# Tuning an antibody against a bacterial antibiotic biosynthesis monooxygenase

The target is a bacterial antibiotic biosynthesis monooxygenase: MSVFMISYQVADEGVAEVVEAIEKAFAAVDAQRPDGIRYAYLRRAGGTEFVALLELADGVENPLPGLAEARRLQATVARWAVGPAPAPQPFDVLGDYRMRG

The starting antibody Fv, numbered sequentially along each chain, is: VH: EVQLVQSGAEVKKPGESLKISCKGSGYSSIDLFIGWVRQMPGKGLEWMGIIDFLNSYSRYSPSFQGQVTISADKSITTAYLQWSSLKASDTAMYYCARNVVTLETYRIYWGQGTLVTVSS VL: DIVMTQTPLSSPVTLGQPASISCRSSQSVRKWLSPGGLSWLQQRPGQPPRLLIYKASRRASGVPDRFSGSGAGTDFTLKISRVEAEDVGVYYCMQATVSSMTFGGGTKVEIK

Here is the predicted structure of the unmutated complex.
Amino acid sequence: MSVFMISYQVADEGVAEVVEAIEKAFAAVDAQRPDGIRYAYLRRAGGTEFVALLELADGVENPLPGLAEARRLQATVARWAVGPAPAPQPFDVLGDYRMRG
Amino acid sequence: EVQLVQSGAEVKKPGESLKISCKGSGYSSIDLFIGWVRQMPGKGLEWMGIIDFLNSYSRYSPSFQGQVTISADKSITTAYLQWSSLKASDTAMYYCARNVVTLETYRIYWGQGTLVTVSS
Amino acid sequence: DIVMTQTPLSSPVTLGQPASISCRSSQSVRKWLSPGGLSWLQQRPGQPPRLLIYKASRRASGVPDRFSGSGAGTDFTLKISRVEAEDVGVYYCMQATVSSMTFGGGTKVEIK
């Protein structure tokens, strides 16, 4: 199992657009129900920092690039992120217990 | 079928302005991006920048920032590349390109190219 | 910023013999929202580029099976098992996101 994380900060004026793009991307994921992934998107409460987590089952290709709304989200983040474009980082899972189900 | 049709070849003098076009077929409001690529005679491909048709936001390669203007007319699905004052070093072939992605495939569509010749 | 370095710059090949082209990326190819992954373009003389290979190893529609791609991370290879006259041209590795493209410097394949 592979877990990837992206984190970034968004310029204040772009936060609403990034939040909307996230919501639309998750509506698309919920409709498509892609197999073999677990996906979460987090925002620091009251803040401008965002974290995305994607877990892929072994042998599963990332289906998100195939979704227009996910590509729109990436473009929106590239426009508003502070600093260089965020890059996915790999993580080892040390423990997991019913994170939202 | 996706196609990109570019405006015809141009012969210009240094100091003249120029605006070339790339017209796409079909419509795709959420996922339409058109990029511009320069190829100087005998040289490789250079990414110049890209335009997002949804919000008309242009993003440029650092080498081309301030050197050209990329714009779009959403009503006719057309991207533009524009110089305010051409230089002889702008002599090149210019391509537009569009990525098209589905759940099953990935494709890149290229325009046929617009040759721009700038000479006195 | 990502830099992609191709070797060799020129590959003269006897007709019917194999050709091999390498691409090294300065950073691991981004797999999240990179729809084509590491891609290879072919540009025949006088023509626009066309997509040959995407996601390192998948052939685009209409591409003959003598073209194959391999690699992961930062090191990638395009192979032509038996070069034909129509394979003359310049080959580029490429990586794209929704908002940017990066090209390798190109490798010219020609018949000697």

Every structure and every effect on binding described here is predicted by computer rather than measured.

## The edges of CDR-L1 and CDR-H2

The first step changes light Ser34 to Gly in CDR-L1, and predicted affinity is essentially unchanged. The serine only grazes target Pro65, and glycine makes no consistent contact, so there seems little to lose. The starting sequence remains the working design, the one to which substitutions are added and compared.

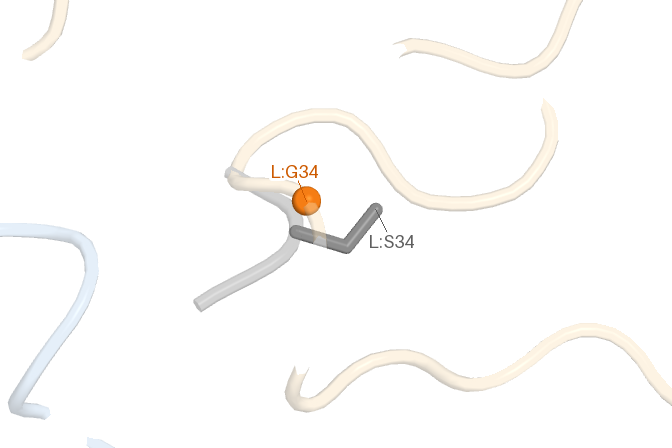
Light Ser34 to Gly, with no target residue near enough to draw; close-ups show the old side chain in gray, the new in orange and target residues in blue. The close-ups each come from a single predicted structure, whose polar contacts are dashed; a bond that most other predictions lack is treated as absent in the text.

In CDR-H2, changing heavy Asn55 to Asp lowers predicted affinity. The asparagine lightly touches target Glu17, Arg72 and Arg79, whereas the variant cannot be placed reliably on the target. A negative charge might suit the arginines but repel the glutamate, so the cause is uncertain. Asparagine stays.

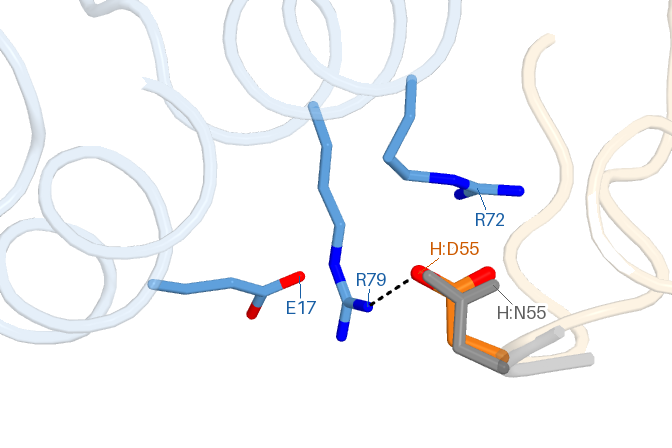
Heavy Asn55 to Asp, with target Glu17, Arg72 and Arg79.

## CDR-H3 and CDR-L3

Trimming heavy Leu103 to Ala in CDR-H3 leaves predicted affinity about where it was. Leucine rests against target Gly66 and Leu67, while alanine just reaches Gly66. That packing appears to contribute little, and the substitution is not carried forward.

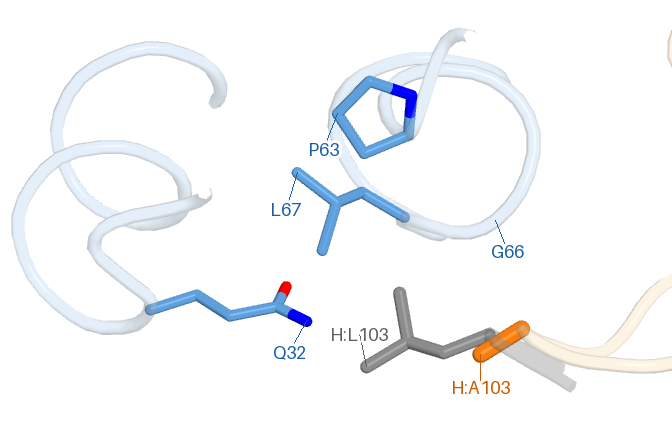
Heavy Leu103 to Ala, beside target Gln32, Pro63, Gly66 and Leu67.

The next step takes light Ser99 to Lys in CDR-L3, and predicted affinity is lower. Serine brushes Ala78 on a target helix, but the lysine variant has no dependable binding arrangement. A long, positively charged side chain may be a poor match for a helical surface of alanines and arginines. The working design keeps serine.

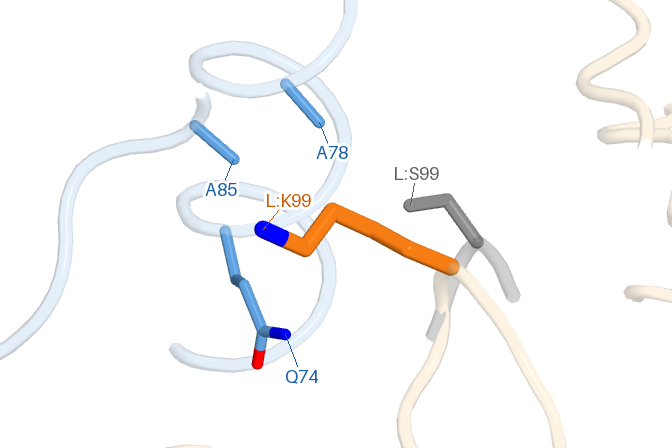
Light Ser99 to Lys, near target Gln74, Ala78 and Ala85.

Changing heavy Val101 to Leu in CDR-H3 gives much lower predicted affinity. Valine sits against target Arg71, and with leucine the position of the antibody becomes uncertain. Both residues are hydrophobic, which suggests a problem of shape: leucine reaches farther and branches farther from the backbone. Valine is retained.

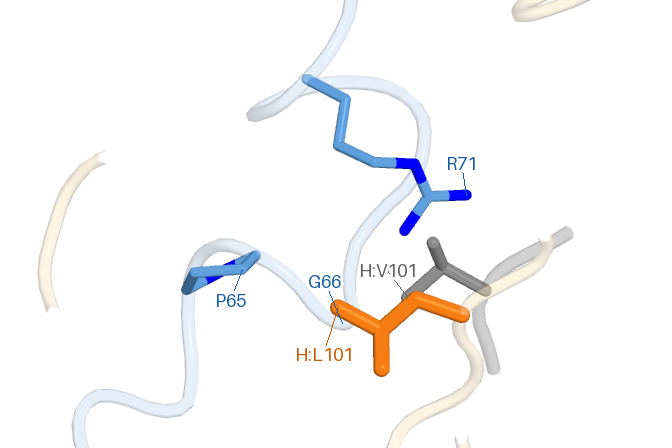
Heavy Val101 to Leu, with target Pro65, Gly66 and Arg71.

## The charge pairs at target Glu61 and Arg71

With the substitution of light Lys55 to Asn in CDR-L2, predicted affinity holds about level. The lysine's salt bridge to Glu61, in a target loop, gives way to a faint contact, and light Arg58 also loses its bridge to that glutamate. Light Trp32 leaves target Ala52 and gains a backbone hydrogen bond to target Gln74. The bridges may be worth little, or the new bond may offset their loss. The working design is unchanged.

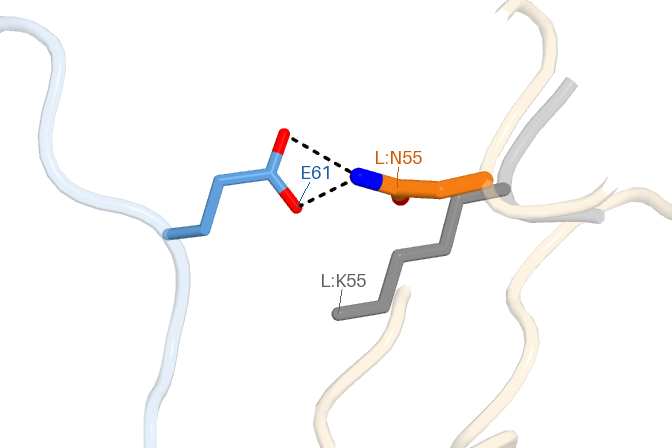
Light Lys55 to Asn, opposite target Glu61.

Turning heavy Asp31 to Gln in CDR-H1 sends predicted affinity far lower. The aspartate lies against target Ala68 and forms a salt bridge with target Arg71, while the variant yields no trustworthy model of the complex. Glutamine is neutral and longer, so the charge, the short reach or both probably matter. Aspartate stays.

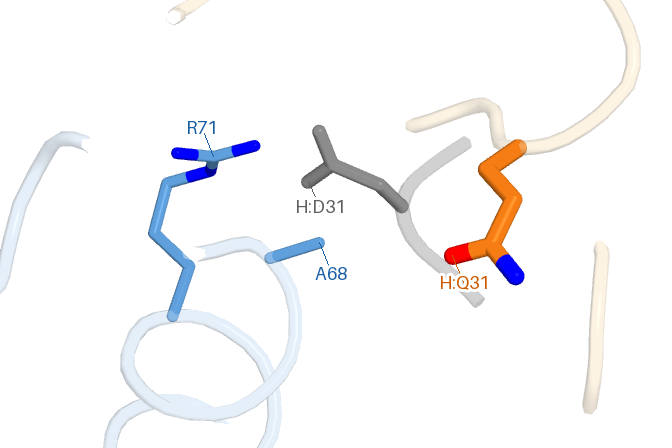
Heavy Asp31 to Gln, overlaid on the working design's pose, with target Ala68 and Arg71.

## Around the target helix at Gln74 and Ala75

A step from light Leu33 to Arg in CDR-L1 makes predicted affinity much lower. Leucine packs against target Gln74 and makes a backbone hydrogen bond to it. The arginine variant cannot be positioned with confidence. Plausibly its long, charged side chain does not fit among nonpolar neighbours such as target Ile6 and Val77, and it is set aside.

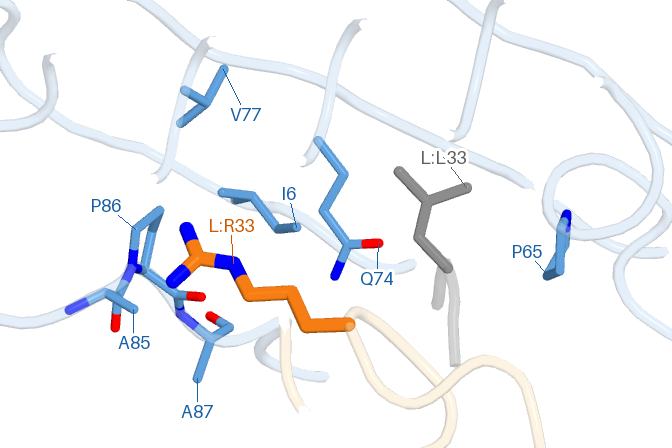
Light Leu33 to Arg, overlaid on the working design's pose, among target residues including Ile6, Pro65, Gln74 and Val77.

When the substitution is heavy Phe33 to Glu in CDR-H1, predicted affinity is again far lower. The phenylalanine ring covers target Ala75, and no reliable complex emerges with glutamate. Although target Arg72 is nearby, an acid is probably a poor replacement for a ring that shields a nonpolar spot from water. Phenylalanine remains.

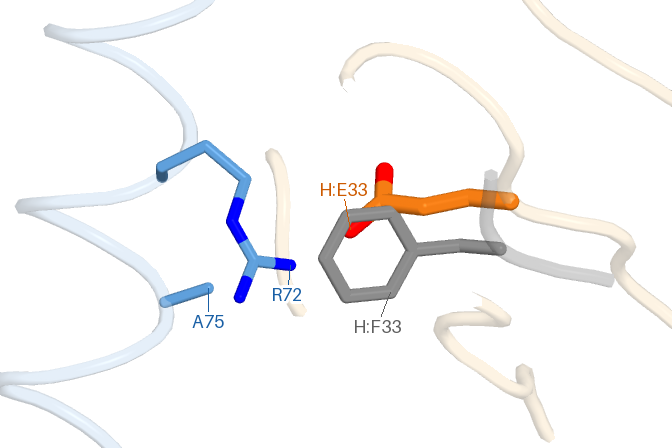
Heavy Phe33 to Glu, beside target Arg72 and Ala75.

Changing light Pro35 to Leu in CDR-L1 gives higher predicted affinity. Proline only skims target Pro65, whereas leucine packs against target Arg71, whose side chain offers a hydrocarbon stem beneath its charged tip. Light Lys31 also gains a backbone hydrogen bond to target Asn62. The benefit may come from the new packing, or from letting the loop settle without proline's rigid ring. Light Leu35 joins the working design.

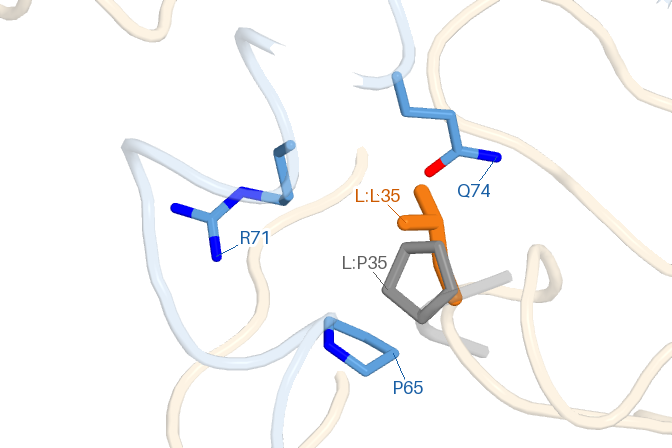
Light Pro35 to Leu, with target Pro65, Arg71 and Gln74.

## Across the light-chain loops

On this background, switching light Lys55 to Ser makes no appreciable difference to predicted affinity. Lysine both leans on target Glu61 and pairs with its charge, while serine hardly reaches it. Heavy Val101 and light Leu35 also lose their packing against target Arg71, a reason to be cautious about crediting the previous gain to that contact alone. Lysine is kept.

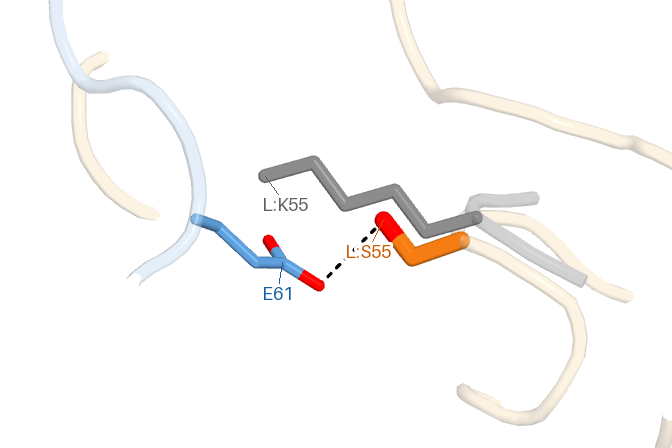
Light Lys55 to Ser, opposite target Glu61.

The following step takes light Ser99 to Leu, and predicted affinity is higher. In place of serine's slight touch on target Ala78, leucine packs against target Ala75. Neighbouring light Val98 gives up Ala75 and gains a backbone hydrogen bond to target Gln74, while heavy Asn55 comes to rest on target Arg79. Given the outcome with lysine, nonpolar character seems to count for more here than size alone. The working design adopts light Leu99.

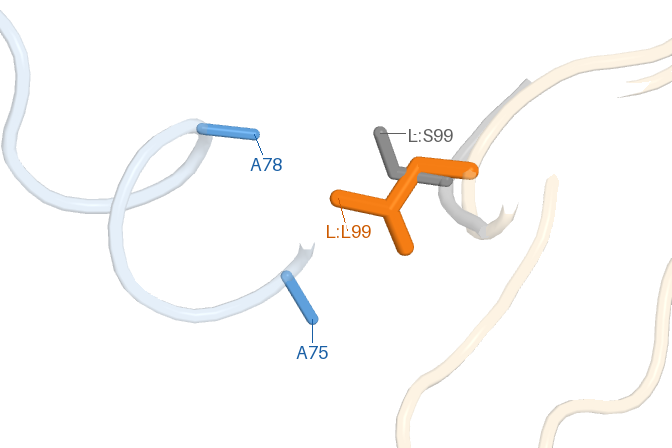
Light Ser99 to Leu, beside target Ala75 and Ala78.

Changing light Leu33 to Asn leaves predicted affinity roughly the same. By now the leucine lies against target Gln74 and Pro88, while asparagine only grazes target Pro65 and Gln74. The salt bridge from light Arg58 to target Glu61 disappears, as does the hydrogen bond from light Val98 to target Gln74. Since a compact polar residue is tolerated, arginine's problem was probably length or charge, although it was tried on a different background. Leucine stays.

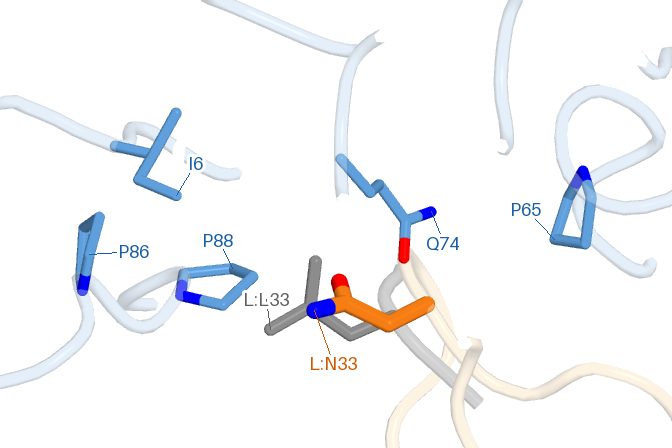
Light Leu33 to Asn, with target Ile6, Pro65, Gln74, Pro86 and Pro88.

In CDR-L2, cutting light Arg58 to Gly has little effect on predicted affinity. Glycine makes no lasting target contact, and the salt bridges to target Glu61 from this position and from light Lys55 are both lost. Together with the light Lys55 variants, this suggests that pairing with that glutamate adds little, perhaps because water satisfies the charges about as well. The substitution is not retained.

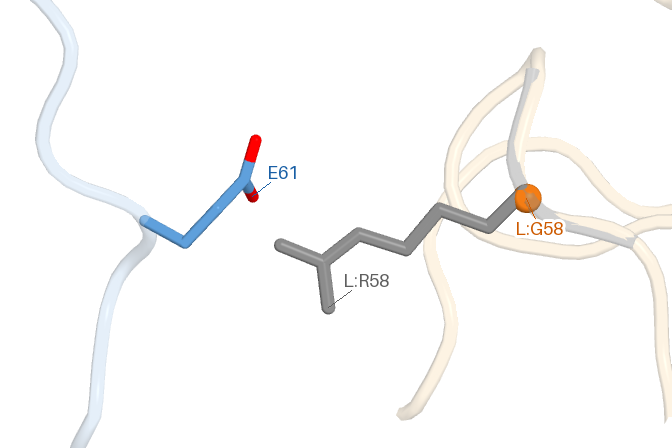
Light Arg58 to Gly, near target Glu61.

## The target loop from Ala85 to Pro88

With the substitution of light Arg30 to Asp in CDR-L1, predicted affinity comes out higher. Arginine rests on target Ala87, and aspartate lies against target Pro88 instead. The adjoining residues gain packing too: light Lys31 on target Phe4, light Leu33 on target Ile6, and light Trp32 on target Tyr39, a contact it also had at the start. The aspartate forms no salt bridge, so the gain may reflect a closer seating of the whole loop on the target's strands. Light Asp30 is carried forward.

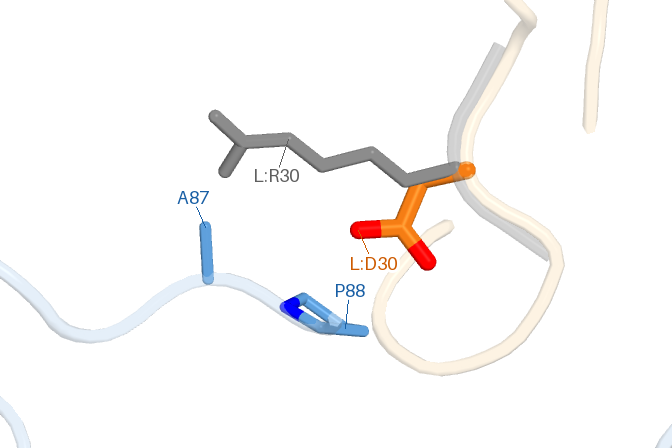
Light Arg30 to Asp, with target Ala87 and Pro88.

Taking heavy Arg59 to Asn in CDR-H2 leaves predicted affinity about level. Arginine makes only glancing contact with target Ala78 and Ala85, and asparagine has no persistent contact. The position appears peripheral, and the working design keeps arginine.

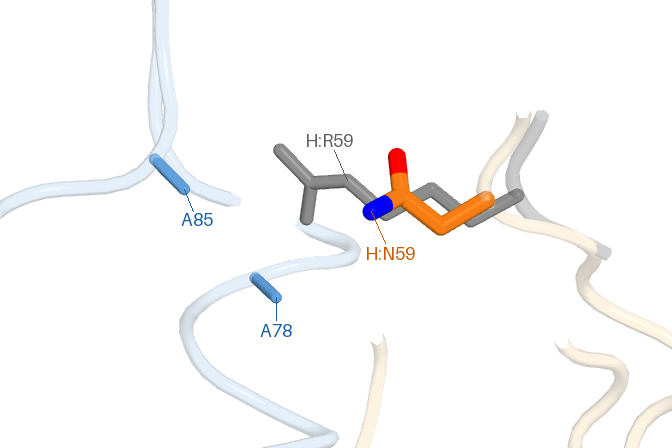
Heavy Arg59 to Asn, near target Ala78 and Ala85.

## The whole interface

The best design of the series combines light Pro35 to Leu, light Ser99 to Leu and light Arg30 to Asp. Its predicted affinity is much higher than that of the start, and its interface is modelled with confidence.

Its sequence is: VH: EVQLVQSGAEVKKPGESLKISCKGSGYSSIDLFIGWVRQMPGKGLEWMGIIDFLNSYSRYSPSFQGQVTISADKSITTAYLQWSSLKASDTAMYYCARNVVTLETYRIYWGQGTLVTVSS VL: DIVMTQTPLSSPVTLGQPASISCRSSQSVDKWLSLGGLSWLQQRPGQPPRLLIYKASRRASGVPDRFSGSGAGTDFTLKISRVEAEDVGVYYCMQATVLSMTFGGGTKVEIK

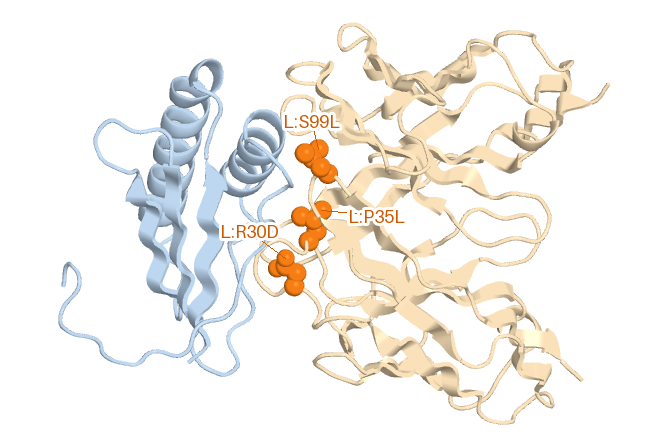
The final complex, with the target in pale blue, the antibody in pale orange and the side chains that differ from the start as orange spheres.

The predictions favor a close fit along the target helix bearing Arg71, Gln74 and Ala75. Around target Arg71, that means a short acid at heavy 31, a compact valine at heavy 101 and leucine over proline at light 35. Target Ala75 is best served by nonpolar cover from heavy Phe33 and light Leu99.

They also favor CDR-L1 lying snugly on the target's strands, with aspartate over arginine at light 30 and a medium-sized, uncharged residue at light 33. Light Trp32 spreads across a patch that includes target Phe4, Ile6, Tyr39 and Leu54, while heavy Asp52 and Leu54 meet target Arg72 and heavy Tyr57 meets target Arg79. These antibody residues were never varied, so their importance is inferred from contacts alone.

There is more latitude at light 34, 55 and 58 and at heavy 59 and 103, where the substitutions tried leave predicted affinity about the same. What the predictions advise against is placing charge at heavy 33, light 33 or light 99, putting an acid at heavy 55, trading heavy Asp31 for a longer neutral residue, or enlarging heavy Val101.